# Fitting a helical minibinder to a SUF assembly protein

How can a binder cover greasy side chains while also satisfying the charges and backbone groups among them? That is the problem posed by this site on a bacterial SUF system Fe-S cluster assembly protein, where nonpolar residues, mostly in loops, lie near acidic ones and the end of the chain.

Target sequence: MSDHPISKNDEVERTRSSDEAAPTPAADESPCAQKENVVEPRDIEELKQDVVAVLQTVYDPEIPVNIQELGMIYDVTVSPEQDVLIQMTLTSPACPVAGSLPGEVEMKVAGVQGVRQAKVELVWDPPWTPDMMSEAAKLRLNMF

Starting binder, 82 residues: SPPKYPLSFYKRLRKRNLRLYRKNDRLHKKYFRKYKYYYKKLGPAGAAYYRAQARLYWLKAQWYELEAEKALRNIEKILAAQ

Computed backbone of the complex, before any changes:
Amino acid sequence: MSDHPISKNDEVERTRSSDEAAPTPAADESPCAQKENVVEPRDIEELKQDVVAVLQTVYDPEIPVNIQELGMIYDVTVSPEQDVLIQMTLTSPACPVAGSLPGEVEMKVAGVQGVRQAKVELVWDPPWTPDMMSEAAKLRLNMF
Amino acid sequence: SPPKYPLSFYKRLRKRNLRLYRKNDRLHKKYFRKYKYYYKKLGPAGAAYYRAQARLYWLKAQWYELEAEKALRNIEKILAAQ
Repeated sequence: MSDHPISKNDEVERTRSSDEAAPTPAADESPCAQKENVVEPRDIEELKQDVVAVLQTVYDPEIPVNIQELGMIYDVTVSPEQDVLIQMTLTSPACPVAGSLPGEVEMKVAGVQGVRQAKVELVWDPPWTPDMMSEAAKLRLNMF
Repeated sequence: SPPKYPLSFYKRLRKRNLRLYRKNDRLHKKYFRKYKYYYKKLGPAGAAYYRAQARLYWLKAQWYELEAEKALRNIEKILAAQ
């Protein structure tokens, strides 16, 4: 008899527990059900602004400028379903530190309230050039 | 579009940007050598500062090279119009 008696949760009430333990199916492993993430509806333009703001908190590990001001973000797309696609590039040849940025971006954007899911797509065309940096970034790096 | 400034302006601009390119390229190479040296001695964590400095100077050198190329393109436009 694998059904376990009922000293279980809060004992204050014997609500709907059956007296003679119909063999209620135990809380076994349920089948793996795939469900969409449920998010509160938001204004899409407002959500996009919050995503852009989060991107400004992500920094290159070696250049003291956030990836938005470095010009690494080529596009931010927010669907009516509140899915976010970030198209971005990297500033230097493939190297170990560059491999961590897409994951960090994906994680931080996914954490924005109202984002259902986030994807980063690395794009290589056009190749990044220093012209893509903001004027503020150029001033910060003393590039004038 | 036609260049906004006279020929002498772009010649000075190109010369300035090439000087800054060479300065930053030398610093890039200096710090990259230090990075290699300290990587062998101390491993990646001990060399991290030198890698970051090398990459910063590499980026600045790329910028000044690009600006010198832009200045050259304007010089060429002015000379072609003469």

All structures and changes in binding here are predicted, and none is measured. Each design is compared with the template, the best design so far. Swaps are always in the binder, which meets the target mainly through its second helix.

## Design 1

Tryptophan 63 packs against target Pro130, Asp131, Lys138 and Met143. Would changing it to phenylalanine strengthen the modelled grip?

Prediction: Yes, the grip strengthens, and this becomes the template. Phe63 keeps every contact except target Asp131. The smaller ring may fit this largely nonpolar patch without crowding the acid.

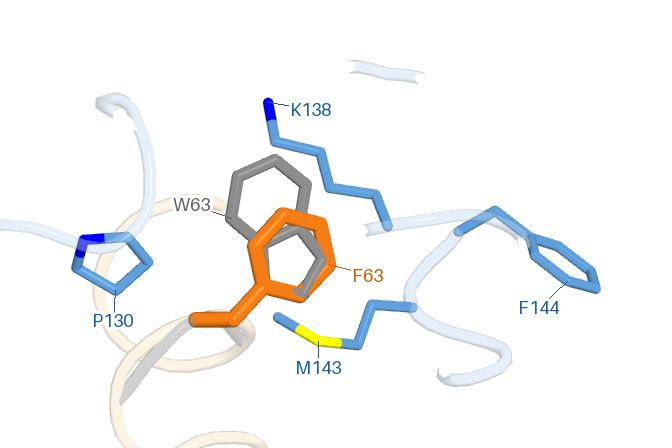
Tryptophan 63 to phenylalanine near target Pro130, Lys138 and Met143, with the old binder overlaid on the new pose (old side chain gray, new orange, target blue). Throughout, dashed lines are the polar contacts of just the one model drawn; only those that persist from model to model count as bonds in the text.

## Design 2

Histidine 28, with no steady target contact, goes to tryptophan, and lysine 70, salt-bridged to target Asp131, to histidine. Does the modelled binder become less sticky?

Prediction: Yes, far less sticky. Trp28 makes no lasting contact, His70 offers only a hydrogen bond, and Leu59 loses target Met133. Losing the charge pair is a plausible cause, though neither swap is tested alone.

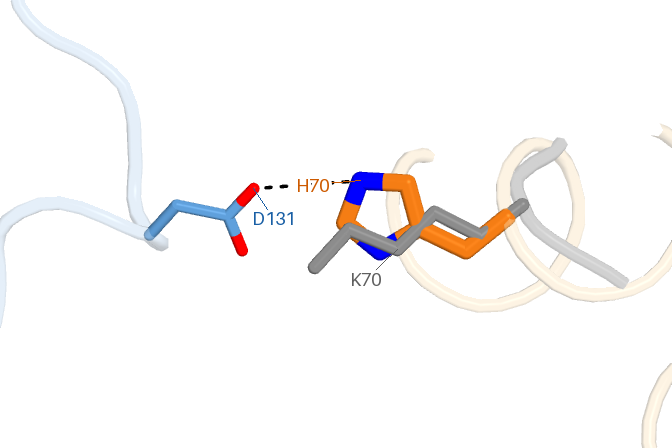
Lysine 70 to histidine beside target Asp131.

## Design 3

Arginine 16 goes to isoleucine, lysine 36 to asparagine and alanine 52 to serine. Arg16 hydrogen-bonds to the backbone of target Phe144, Lys36 has no steady partner, and Ala52 rests on target Glu62. Do these swaps make predicted binding less effective?

Prediction: Yes, less effective. Ser52 keeps its contact and Asn36 gains none. Ile16 has no side-chain donor, so the missing hydrogen bond may contribute.

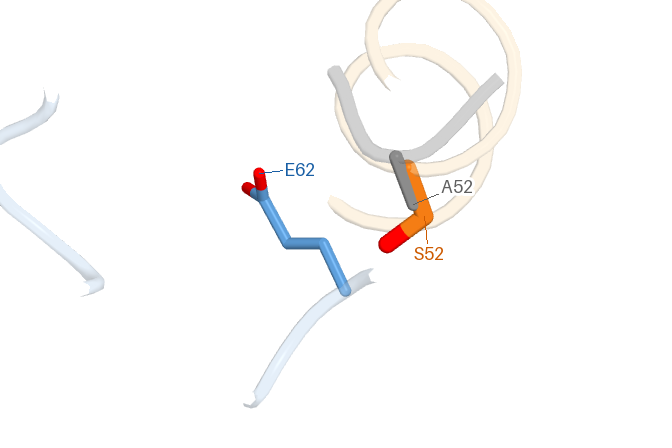
Alanine 52 to serine beside target Glu62.

## Design 4

Tyrosine 49, without a steady contact, goes to proline, and glutamine 62, which grazes target Pro130, to tryptophan. Is this likely to harm binding?

Prediction: No, it is likely beneficial, and both swaps join the template. Trp62 covers target Trp128, Thr129 and Pro130, while Pro49 makes no contact. The pose shifts, bringing Leu59 and Leu66 onto target Pro130 but separating Arg55, Leu56 and Leu66 from target Asp60, Ile63 and Asp131, respectively. Broader nonpolar packing probably outweighs those losses, although Pro49 could also matter.

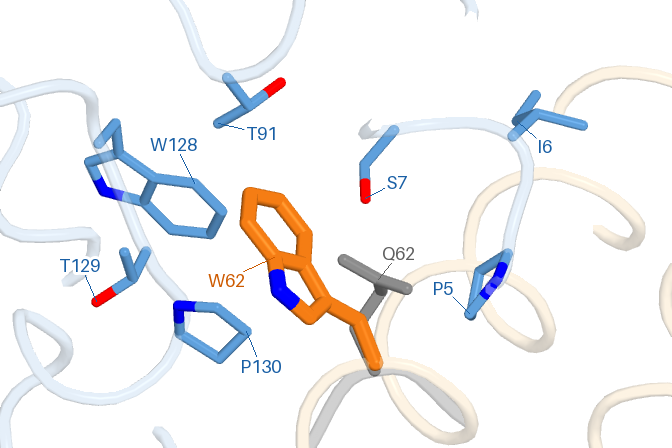
Glutamine 62 to tryptophan near target Trp128, Thr129 and Pro130.

## Design 5

Tyrosine 64 hydrogen-bonds to the backbone of target Asn142 and Phe144. Should a swap to tryptophan go into affinity maturation?

Prediction: No, it is expected to undermine binding. The pose shifts, and Trp64 packs on target Met143 and Phe144 without either hydrogen bond. Extra ring surface apparently cannot replace the hydroxyl.

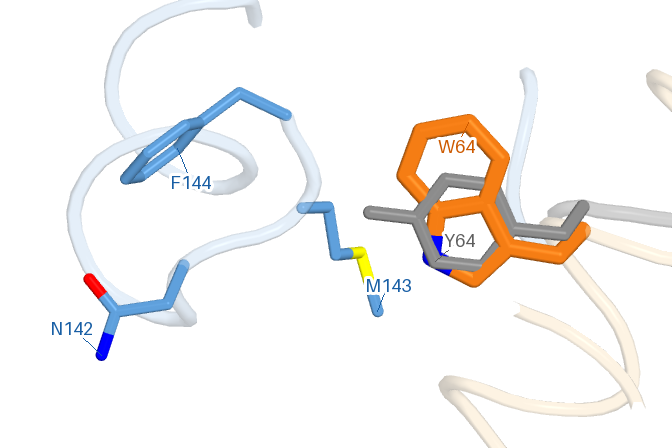
Tyrosine 64 to tryptophan near target Asn142, Met143 and Phe144.

## Design 6

Arginine 22 goes to glutamine, phenylalanine 63 to tyrosine and tyrosine 64 to leucine. Arg22 lacks a steady contact, Phe63 packs on target Pro130, Lys138 and Met143, and Tyr64 bonds to the target's tail. Which is predicted to bind more strongly, variant or template?

Prediction: The template, by a wide margin. Tyr63 keeps the packing, but Leu64 only brushes target Met143. Lys60 gains target Asn142 while losing its hydrogen bond to target Leu141, and Ala52 and Leu56 lose packing. Fewer backbone bonds may explain much of the drop.

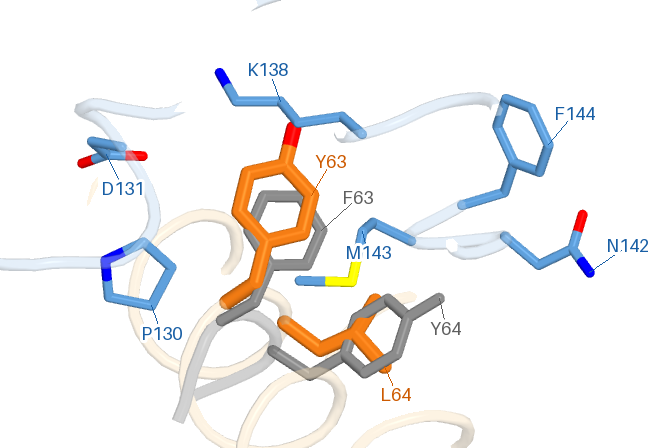
Phenylalanine 63 to tyrosine and tyrosine 64 to leucine near target Pro130, Asn142 and Met143.

## Design 7

Arginine 51, salt-bridged to target Glu62, goes to isoleucine, and leucine 66, packed on target Pro130, to phenylalanine. Would this strengthen the modelled grip?

Prediction: No, it weakens greatly. The complex cannot be placed with confidence, so new contacts are unknown. Either the lost charge or the bulkier ring could be responsible.

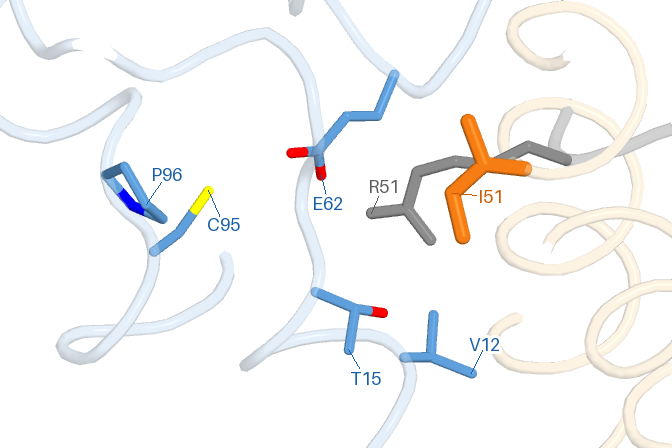
Arginine 51 to isoleucine, with target Glu62, Cys95 and Pro96.

## Design 8

Arginine 55 packs on target Glu62 and Ile63, salt-bridges the former and hydrogen-bonds to target Thr91. With tyrosine there, is the modelled binder less sticky?

Prediction: Yes, less sticky. Tyr55 preserves the packing and hydrogen bond but not the salt bridge, and Leu59 loses target Met143. This suggests that the positive charge itself matters.

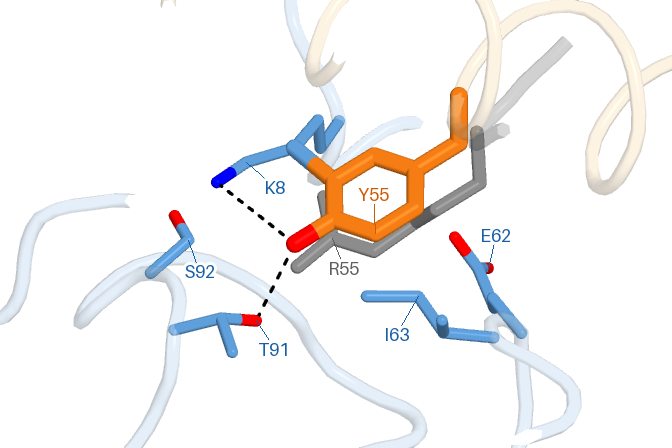
Arginine 55 to tyrosine near target Glu62, Ile63 and Thr91.

## Design 9

Proline 6 goes to serine, histidine 28 to tyrosine and phenylalanine 63 to tyrosine. Only Phe63 steadily touches the target, around Pro130 and Met143. Is predicted binding less effective?

Prediction: Yes, less effective. Tyr63 keeps the same partners, but Leu56 and Lys60 lose target Leu141, and Leu59 loses target Met143. The added hydroxyl may disturb nearby packing, though the other swaps could contribute.

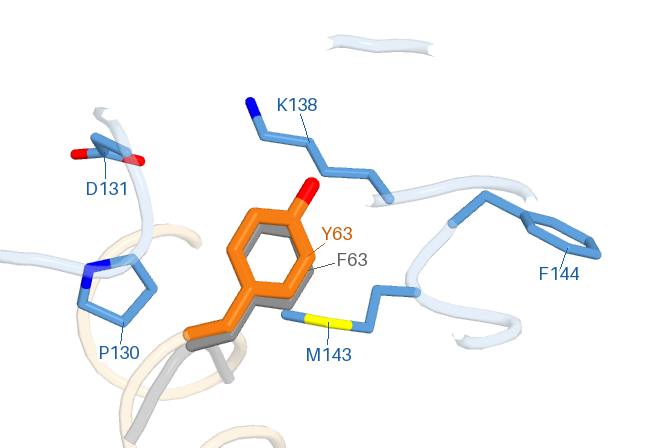
Phenylalanine 63 to tyrosine near target Pro130, Lys138 and Met143.

## Design 10

Alanine 52 goes to tyrosine and arginine 55 to histidine. Both old residues touch target Glu62, Arg55 through a salt bridge. Is this likely to harm binding?

Prediction: Yes, it is likely harmful. In a shifted pose, Tyr52 just skims target Pro61, and His55 retains only packing on target Glu62. Short and mostly neutral, histidine seems a poor substitute, but its effect is not separable from the tyrosine's.

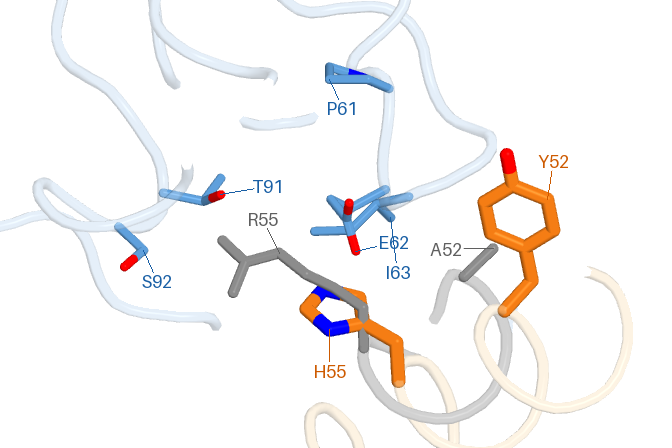
Alanine 52 to tyrosine and arginine 55 to histidine near target Pro61 and Glu62.

## Design 11

Arginine 16, bonded to target Phe144, goes to leucine, and phenylalanine 63, packed on target Pro130, Lys138 and Met143, to valine. Should these enter affinity maturation?

Prediction: No, they are expected to undermine binding severely. Leu16 loses its bond and Val63 misses target Lys138. The pose shifts, and Leu56 and Lys60 release target Leu141. Valine may underfill the patch just as the tail loses anchors.

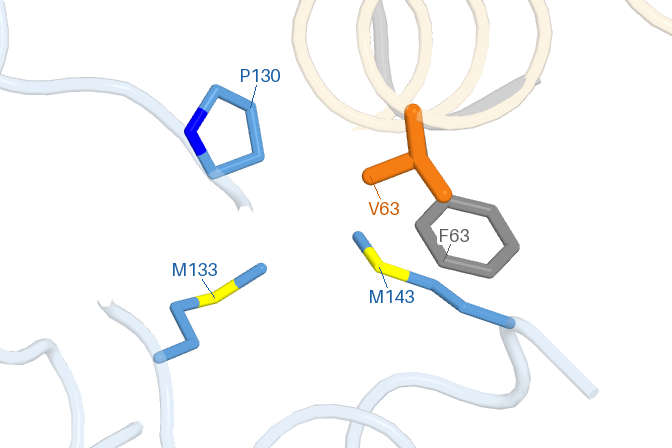
Phenylalanine 63 to valine near target Pro130, Met133 and Met143, with the old binder overlaid on the new pose.

## Design 12

Lysine 60 goes to tyrosine, tyrosine 64 to isoleucine and glutamate 65 to aspartate. Lys60 and Tyr64 bond to the backbone of target Leu141, Asn142 and Phe144, while Glu65 has no steady partner. Which is predicted to bind more strongly, variant or template?

Prediction: The template, by far. Tyr60 and Ile64 merely pack against the tail, and Arg16 also loses its bond as the pose shifts. Asp65 reaches target His4 and Lys8, but these and other new contacts apparently cannot replace the backbone bonds.

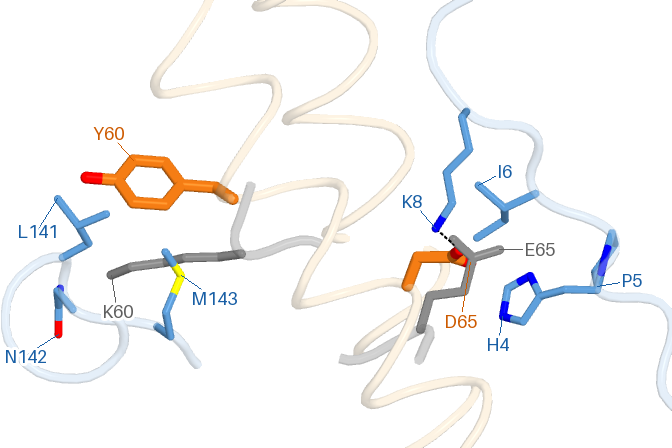
Lysine 60 to tyrosine and glutamate 65 to aspartate, with target His4, Lys8, Leu141 and Met143.

## Design 13

Arginine 55 engages target Glu62, Ile63 and Thr91. Would a swap to glutamate strengthen the modelled grip?

Prediction: No, the grip weakens. The pose shifts, leaving Glu55 against only target Glu62. Repulsion probably replaces attraction.

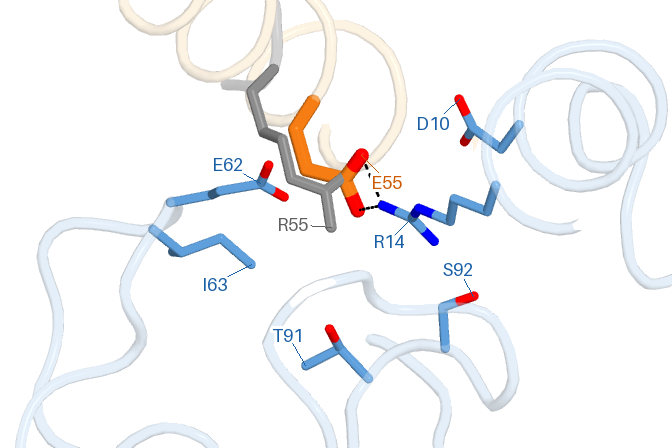
Arginine 55 to glutamate near target Glu62, Ile63 and Thr91.

## Design 14

Arginine 16 goes to methionine, arginine 55 to isoleucine and glutamate 65 to serine. The arginines bond to target Phe144 and Glu62, respectively, and Glu65 has no steady contact. Is the modelled binder less sticky?

Prediction: Yes, less sticky. Met16 and Ser65 have no partners, and Ile55 only packs on target Glu62. The pose shifts, costing Lys60 its backbone bond and Ala52 and Leu56 their packing. Nonpolar replacements seem unable to do the arginines' polar work.

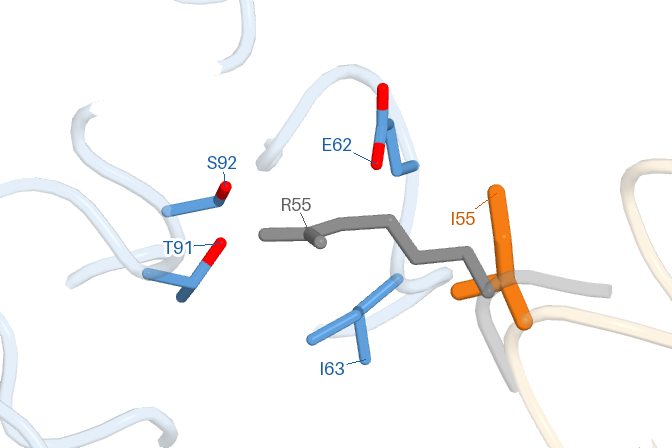
Arginine 55 to isoleucine near target Glu62, Ile63 and Thr91.

## Design 15

Asparagine 24 goes to phenylalanine, phenylalanine 32 to leucine and alanine 52 to lysine. Only Ala52 has a steady partner, target Glu62. Is predicted binding less effective?

Prediction: No, more effective, and all three swaps enter the template. Lys52 packs on target Glu62, Leu56 returns to target Ile63, and packing on target Leu141 is lost. Extra positive charge may help, but no new salt bridge appears, so the contacts do not fully explain the gain.

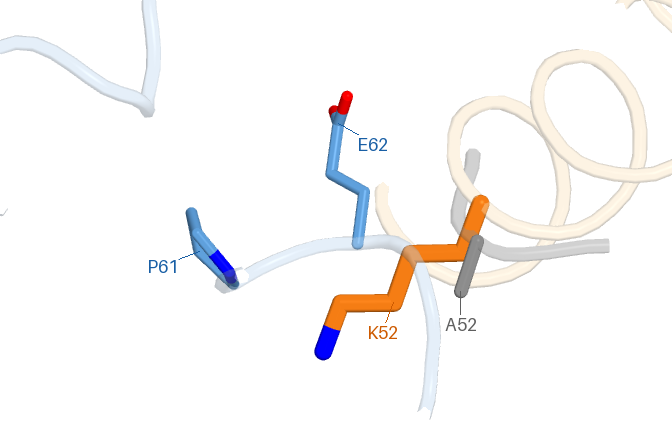
Alanine 52 to lysine near target Pro61 and Glu62.

## Design 16

Arginine 16, bonded to target Phe144, goes to threonine, and arginine 51, salt-bridged to target Glu62, to glutamate. Is this likely to harm binding?

Prediction: Yes, it is likely very harmful. Thr16 loses contact and Glu51 puts acid beside acid. Repulsion and the missing hydrogen bond may both contribute.

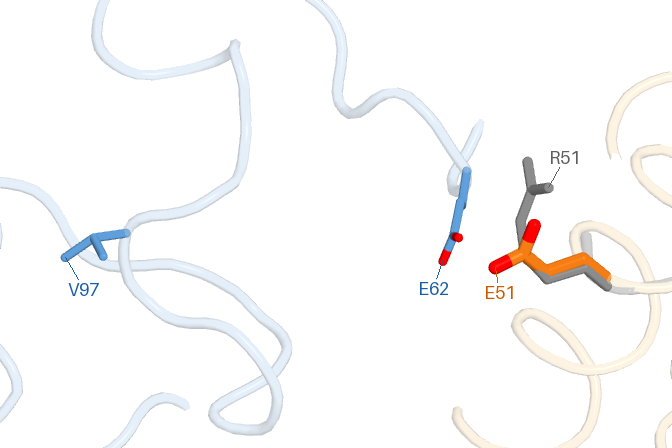
Arginine 51 to glutamate near target Glu62 and Val97.

## Design 17

Arginine 16 goes to lysine, leucine 59 to methionine and lysine 70 to leucine. Arg16 bonds to target Phe144, Leu59 packs among target Ile63, Trp128, Pro130, Met133 and Met143, and Lys70 pairs with target Asp131. Should these enter affinity maturation?

Prediction: No, they are expected to undermine binding badly. Lys16 and Met59 keep their predecessors' contacts, but Leu70 has none and Leu66 leaves target Pro130. As in design 2, the lost salt bridge is the leading suspect, without being isolated.

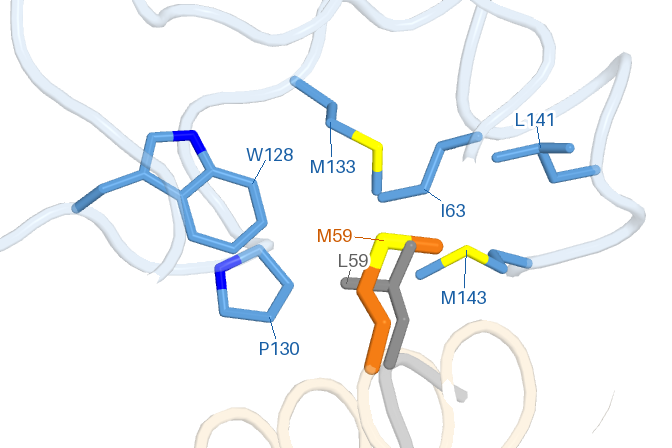
Leucine 59 to methionine among target Ile63, Trp128, Pro130, Met133 and Met143.

## What this target wants

Design 15 is the best overall, with a confidently modelled interface and far better predicted binding than the start. It carries Phe24, Leu32, Pro49, Lys52, Trp62 and Phe63.

Final sequence: SPPKYPLSFYKRLRKRNLRLYRKFDRLHKKYLRKYKYYYKKLGPAGAAPYRKQARLYWLKAWFYELEAEKALRNIEKILAAQ

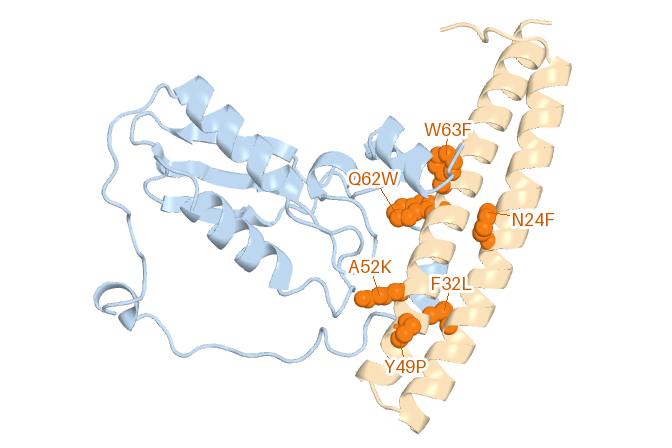
The final complex, with the target pale blue, the binder pale orange and side chains that differ from the start as orange spheres.

The predictions favor a nonpolar center: Leu56 and Leu59 over target Ile63, and Leu59, Trp62, Phe63 and Leu66 around target Pro130. At binder position 63, phenylalanine beats tryptophan, and designs with tyrosine or valine fare worse.

Around that center, they favor positive side chains, with Arg51, Lys52 and Arg55 near target Glu62 and Lys70 at target Asp131. They also favor hydrogen-bond donors, Arg16, Lys60 and Tyr64, along the backbone of the target's tail. The evidence is cleanest for Arg55, Phe63 and Tyr64, where single swaps isolate the effect.

The predictions argue against placing acids beside target Glu62, removing the charge that faces target Asp131, or trading backbone hydrogen bonds for nonpolar bulk.